Designing a nanobody against an Edwardsiella YhcH/YjgK/YiaL family protein

This site on a YhcH/YjgK/YiaL family protein from Edwardsiella mixes glutamates and a lysine with leucines, a methionine and a tyrosine. The chemical problem is to cover the nonpolar surface without stripping water from charged groups and leaving them unpartnered. All structures and outcomes here are computed predictions, with no measured affinities behind them.

Target: MILGHLDDLTQRGDLPNPIRRALQRALEAGAAHLENGTHPIDGEQLYMNVMTLTPLGAEEKLGEIHRDYLDIQLVLQGEERIDFAMAGQARECQPYQQEGDYQLCAAMMQPQRLIMTPGMFAVFLPGEPHKPGCISRTSDPIRKVVVKLHRDCLKEEK

Starting nanobody: QWQLVESGGGLVQAGGSLRLSCTASGFDFSYYIMGWYRQTAGNEREWVAFITLRGRTFYADSVKGRFTISRDNAKNTVYLQMNSLKPEDTAVYYCATSRHHSLDHVDVADYWGQGTPVTVSS

Computed backbone of the complex, before any changes:
Amino acid sequence: MILGHLDDLTQRGDLPNPIRRALQRALEAGAAHLENGTHPIDGEQLYMNVMTLTPLGAEEKLGEIHRDYLDIQLVLQGEERIDFAMAGQARECQPYQQEGDYQLCAAMMQPQRLIMTPGMFAVFLPGEPHKPGCISRTSDPIRKVVVKLHRDCLKEEK
Amino acid sequence: QWQLVESGGGLVQAGGSLRLSCTASGFDFSYYIMGWYRQTAGNEREWVAFITLRGRTFYADSVKGRFTISRDNAKNTVYLQMNSLKPEDTAVYYCATSRHHSLDHVDVADYWGQGTPVTVSS
Repeated sequence: MILGHLDDLTQRGDLPNPIRRALQRALEAGAAHLENGTHPIDGEQLYMNVMTLTPLGAEEKLGEIHRDYLDIQLVLQGEERIDFAMAGQARECQPYQQEGDYQLCAAMMQPQRLIMTPGMFAVFLPGEPHKPGCISRTSDPIRKVVVKLHRDCLKEEK
Repeated sequence: QWQLVESGGGLVQAGGSLRLSCTASGFDFSYYIMGWYRQTAGNEREWVAFITLRGRTFYADSVKGRFTISRDNAKNTVYLQMNSLKPEDTAVYYCATSRHHSLDHVDVADYWGQGTPVTVSS
């Protein structure tokens, strides 16, 4: 898991170049201004989901794990709580769903909590359990973008 | 293979009631938020209600107090009890869920049943 802010995007030495470029390409494609829905950027290797969501209490939601894609979760408006844990810490998991590249889990051992505000982004690698869309302070709507980058893109450069 | 099959639609006089059912197969229904949408001719689908994994319910303002969503996880079925029906409730009613991130937010539903028509005569 990598936590950052758009203000630091170009200057961070610890952000892998494929991930930096994926987020930059999403912003250049108009992520902040596109309508809700799925927007391809580079075939099936890179796409983004633009959404406005009403957060729910953390007990109303399940955690999720991906196998083929990593998430770059960017908050544009509002405040979002995301619970997460280390790889291998998910519990009570359902079978993997290949069509959507996800596995739902009812529990996480030693969960950690992020409070996401506008301009913040969080990167969840394949195998890292996370539970986005949770209430932080209010149930006010959140506008966010989830950039999906195929894991094979990490192998091709650093 | 996922399926959502709605039933219980029909013709009813204003002030009457109908109960819609939606039966799911091909996935474990108990892990998904379920919703009802409706669509009138020439318009976009409109959110009606949804119910969470733990049974918490949410309603559009236009149906609050008249409609009740419920679920029976043992039967993989979600229901919409529609009371005090009005002519403006005339629509095709759809059961829905999301395959990608659960229905965290009802306007991101991406999986739909075939729909069941409801006509409310005046």

Numbering runs sequentially along each chain, without an antibody scheme. Each step edits the template, meaning the best binder so far. The first template is the starting nanobody, which has no reliable pose on the target.

1. L53→I and R56→T, both in CDR2, give a design that is superior by the score. A pose emerges, with binder I53 against target E60 and L62, and binder T56 hydrogen-bonded to E60. A short hydroxyl side chain plausibly suits this helical glutamate, though neither edit can be credited alone. Both are kept.

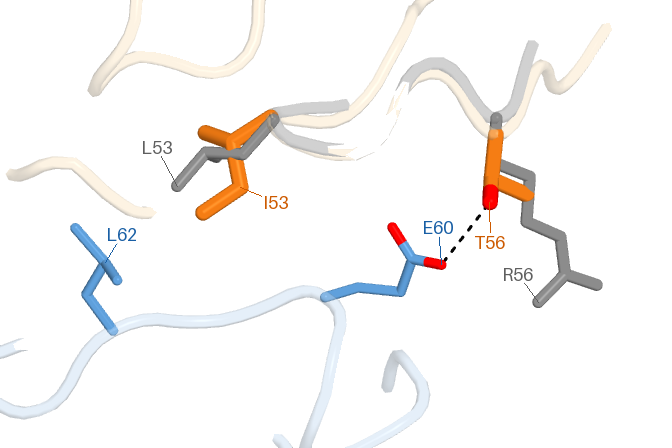
L53→I and R56→T near target E60 and L62, with old side chains gray, new ones orange and target residues blue. Here and below, any dashes link polar atoms that lie close in one sampled model; the discussion ignores those that don't recur across predictions.

2. H101→F in CDR3 is inferior by the score and is dropped. The histidine rests on target L104, whereas the variant cannot be placed with confidence. Phenylalanine ought to suit a leucine, so that contact does not explain the result.

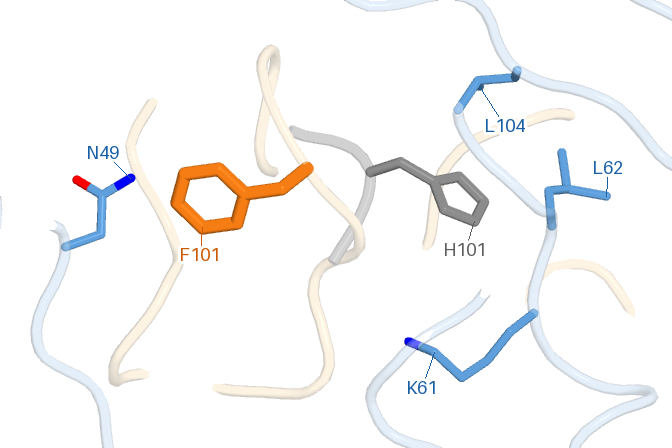
H101→F overlaid on the earlier pose, with target K61, L62 and L104.

3. R99→H in CDR3 is superior by the score and enters the template. Arginine makes a salt bridge with target E99 and a backbone hydrogen bond to target Y102. With histidine the pose shifts, and the ring lies against target Y102 and L104, perhaps fitting that patch better in this setting.

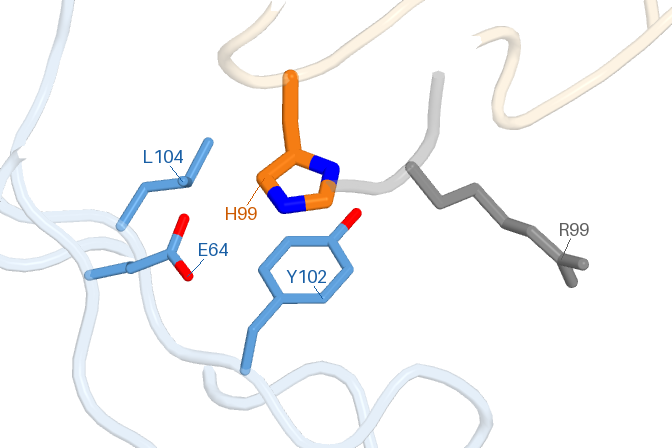
R99→H with target E64, Y102 and L104, the old binder overlaid on the new pose.

4. T56→R with H99→K is far inferior by the score, so the template stands. Binder K99 forms a salt bridge to target E99 but leaves target L104, which binder H101 picks up. Binder R56 touches target E60 without threonine's hydrogen bond, and binder D104 loses its bond to target T54. The new charge pair apparently cannot repay these losses.

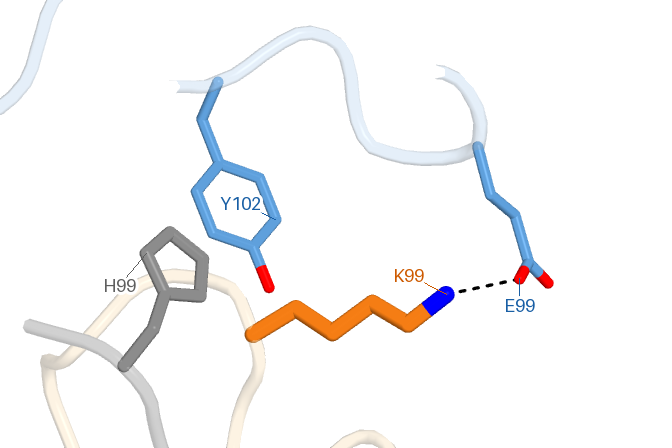
H99→K with target E99 and Y102, the old binder overlaid on the new pose.

5. Pairing I53→L with H99→P proves far inferior by the score, and neither stays. Binder residue 53 keeps target L62 but loses E60, while residue 99 keeps target Y102 but loses L104. The thinner packing may outweigh a new backbone hydrogen bond from binder H101 to target K61.

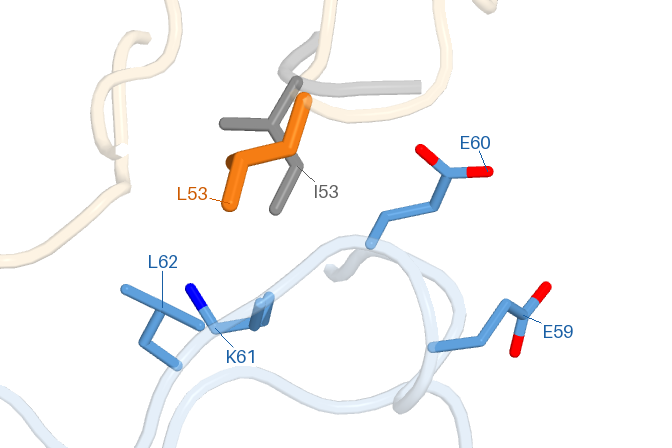
I53→L beside target E59, E60, K61 and L62.

6. T52→R in CDR2 and D107→N in CDR3 are together far inferior by the score and are discarded. In the template, binder T52 touches target L56 and hydrogen-bonds to E60, while binder D107 meets target N36. No dependable pose remains, possibly because arginine is too long for threonine's niche.

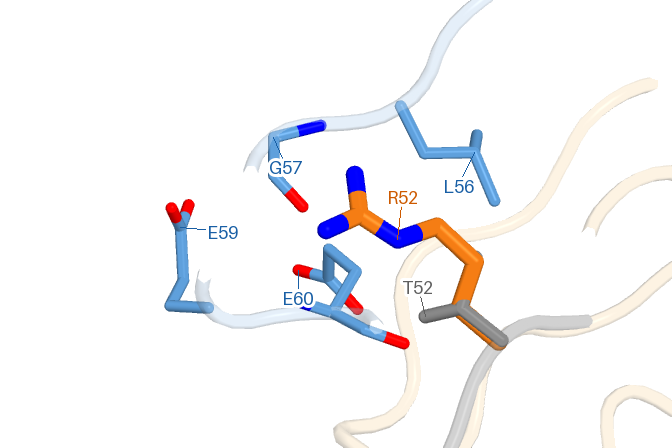
T52→R overlaid on the earlier pose, with target L56, E59 and E60.

7. With Y32→V in CDR1 and D107→N, the design is far inferior by the score, leaving the template unchanged. Binder Y32 hydrogen-bonds to target Y102 and covers L104, and valine has neither its hydroxyl nor its reach. The pose becomes uncertain, although the edit beside target N36 could share the blame.

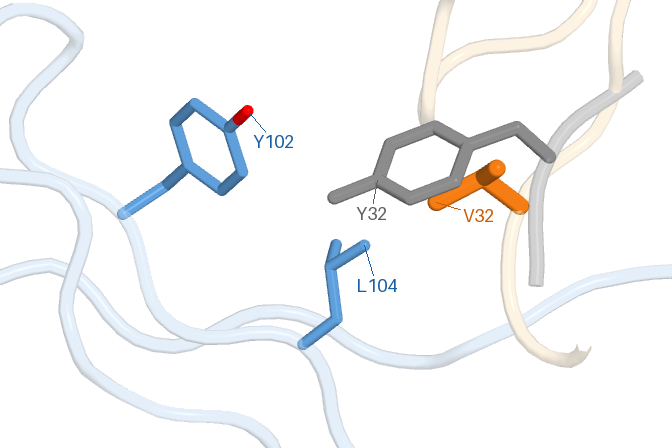
Y32→V beside target Y102 and L104.

8. H99→P plus H100→D comes out far inferior by the score and is set aside. Binder H99 lies on target Y102 and L104, and binder H100 hydrogen-bonds to target E64 and, through the backbone, K61. The variant has no credible pose. Proline may distort the loop, and aspartate may repel E64.

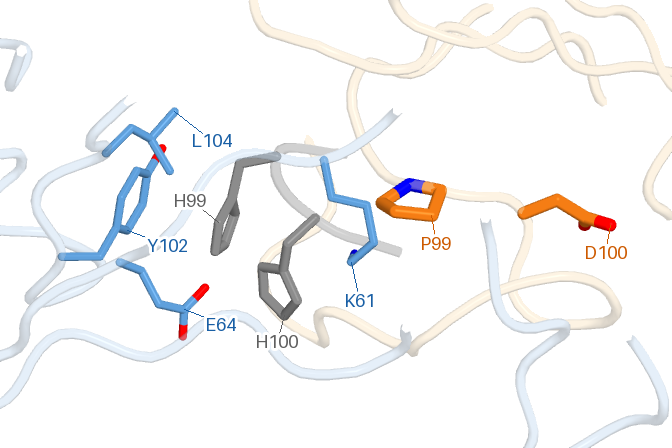
H99→P and H100→D overlaid on the earlier pose, with target K61, E64, Y102 and L104.

9. Combining Y32→N, H100→F and D107→S is far inferior by the score, and none is adopted. The old side chains meet target Y102 and L104, E64, and N36 respectively, while the new design cannot be reliably placed. Loss of binder Y32, shared with step 7, is a reasonable suspect.

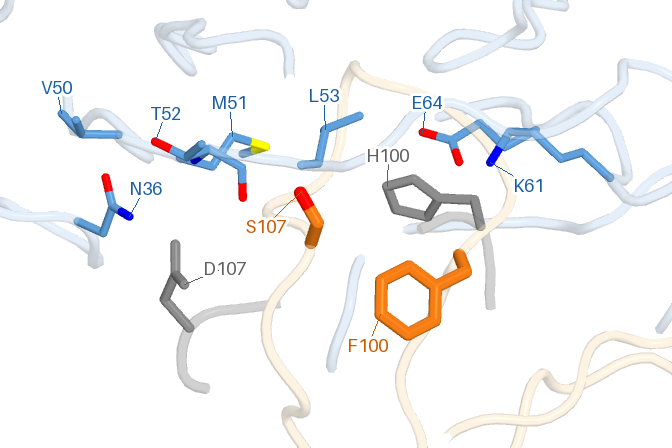
D107→S and H100→F overlaid on the earlier pose, with target N36, M51, K61 and E64.

10. H100→L with D107→S is superior by the score, and both carry forward. Binder L100 gives up the hydrogen bond to target E64 but still lies against it, keeps the backbone bond to K61 and reaches P132. Binder S107 retains the contact with target N36. Nonpolar packing on the proline may explain the gain, and serine is evidently tolerable here.

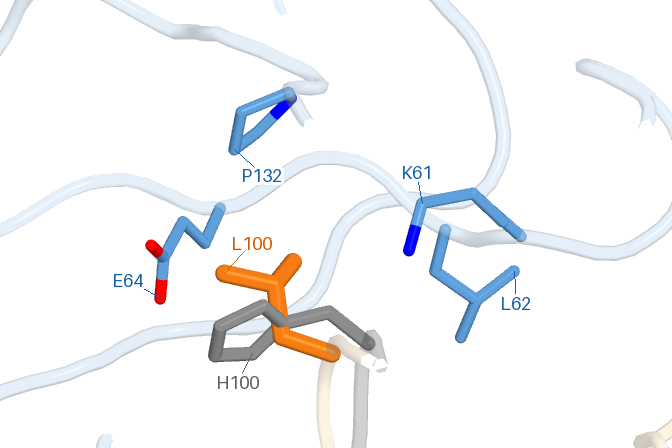
H100→L among target K61, L62, E64 and P132.

11. G55→D and F58→N in CDR2 yield a new template, superior by the score. Neither new residue contacts the target steadily, and phenylalanine's contact with target L56 disappears. Elsewhere, binder framework residue W2 gains target Q97, while binder S102 stops packing against target T54. These contacts offer no clear explanation.

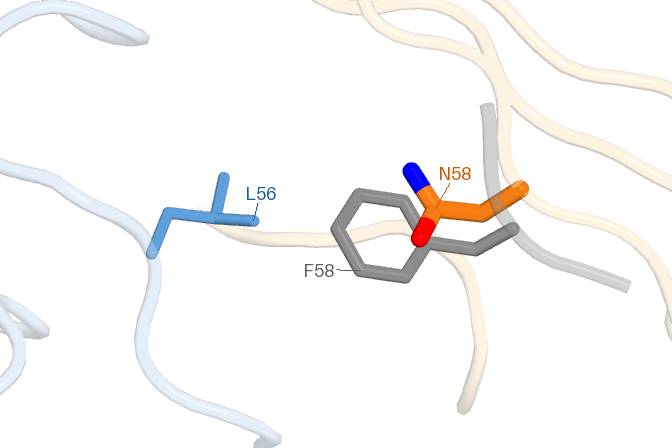
F58→N beside target L56.

12. The CDR3 edits H99→R, V108→G and A109→V are jointly superior by the score, and all are kept. Binder H99 by now hydrogen-bonds to target E64; arginine turns that into a salt bridge while still covering target Y102 and L104. Before step 3, arginine pairs with target E99 instead, so its value seems to depend on the pose.

Binder G108 gives up target M51, and residue 109 has no stable contact either way. Binder I53 gains a backbone-to-backbone hydrogen bond with target E60, binder S102 and H105 add contacts to target T54, and binder H101 leaves target K61 and P132. Any of the three edits could drive this rearrangement.

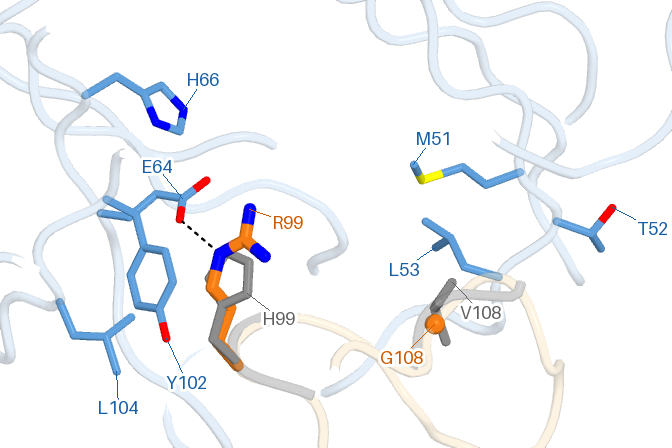
H99→R and V108→G with target M51, E64, Y102 and L104.

13. T52→K with L100→Q is far inferior by the score and is not retained. Binder Q100 keeps leucine's contacts and adds a hydrogen bond to target E64. Binder K52, however, lies on target L56 and E60 without threonine's hydrogen bond, and binder I53 loses its backbone bond to E60. As in step 6, a long side chain at 52 is the likely problem.

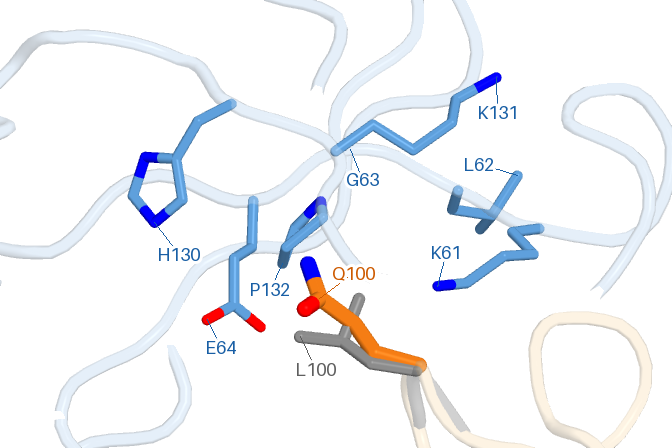
L100→Q among target K61, E64 and P132.

14. Together, F50→W, I53→Y and S102→Y are far inferior by the score, so the template holds. Binder W50 still touches target L56, and Y53 keeps its packing but loses the backbone bond to target E60. Binder Y102 forfeits serine's hold on target T54 and L56. Binder L100, H105 and S107 also lose contacts with target P132, T54 and M51 respectively, suggesting that the added bulk unseats CDR3.

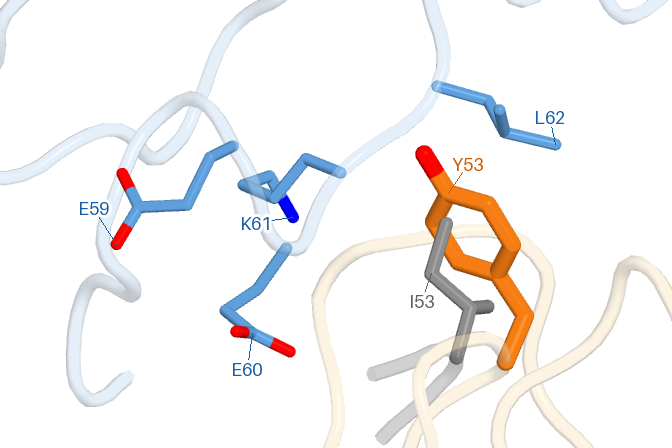
I53→Y beside target E59, E60, K61 and L62.

15. H101→R and H105→T make a variant that is far inferior by the score and is dropped. Binder residue 101 moves from target L53 to M51. Binder T105 bonds to the backbone of target T52, replacing histidine's packing on target T52 and L53 and its bond to T54. Binder I53 also loses its backbone bond to target E60, so the disturbance seems to reach CDR2.

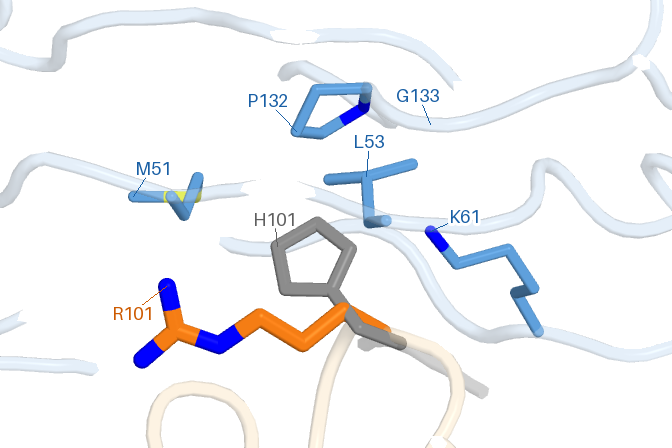
H101→R near target M51, L53 and P132.

16. H101→W is about level by the score, and the template keeps histidine. Tryptophan retains target L53 and adds M51, P132, G133 and K144. There is room for the larger ring, but the contacts do not explain why it brings no gain.

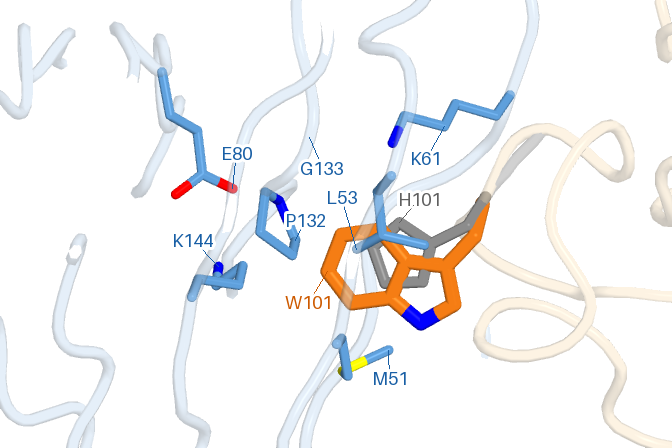
H101→W among target M51, L53, P132, G133 and K144.

The best design is the template from step 12, far superior to the start by the score and with a confidently predicted interface. It carries L53→I, G55→D, R56→T, F58→N, H100→L, D107→S, V108→G and A109→V, with residue 99 back at arginine.

Final nanobody: QWQLVESGGGLVQAGGSLRLSCTASGFDFSYYIMGWYRQTAGNEREWVAFITIRDTTNYADSVKGRFTISRDNAKNTVYLQMNSLKPEDTAVYYCATSRLHSLDHVSGVDYWGQGTPVTVSS

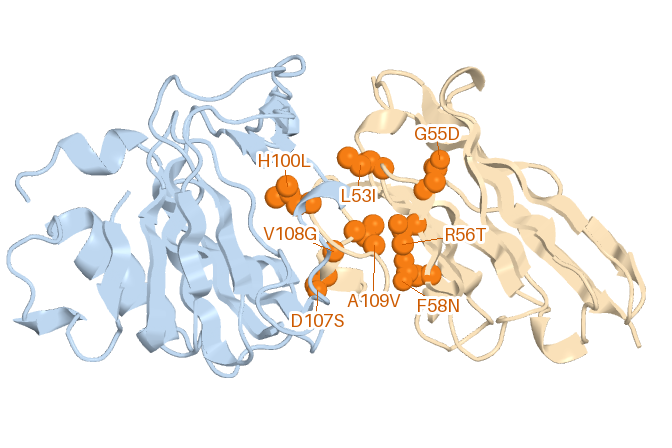
The final complex, with the target pale blue, the binder pale orange and side chains that differ from the start as orange spheres.

The predictions favor a CDR2 that holds target E60 with short hydroxyl side chains at binder 52 and 56, plus an isoleucine at 53 that covers target L62 and allows a backbone bond to E60. Binder Y32 and R99 cover target Y102 and L104, with arginine favored in the pose where it reaches target E64. Leucine at binder 100 meets target P132, while the polar binder residues S102, D104 and H105 hydrogen-bond to target T54. Binder 101 accepts histidine or tryptophan.

The same predictions argue against long cationic side chains at binder 52 and 56, proline at 99, smaller residues at 32, and bulkier aromatics at 50, 53 and 102 together. These warnings come from combined edits, so each position's share remains an inference.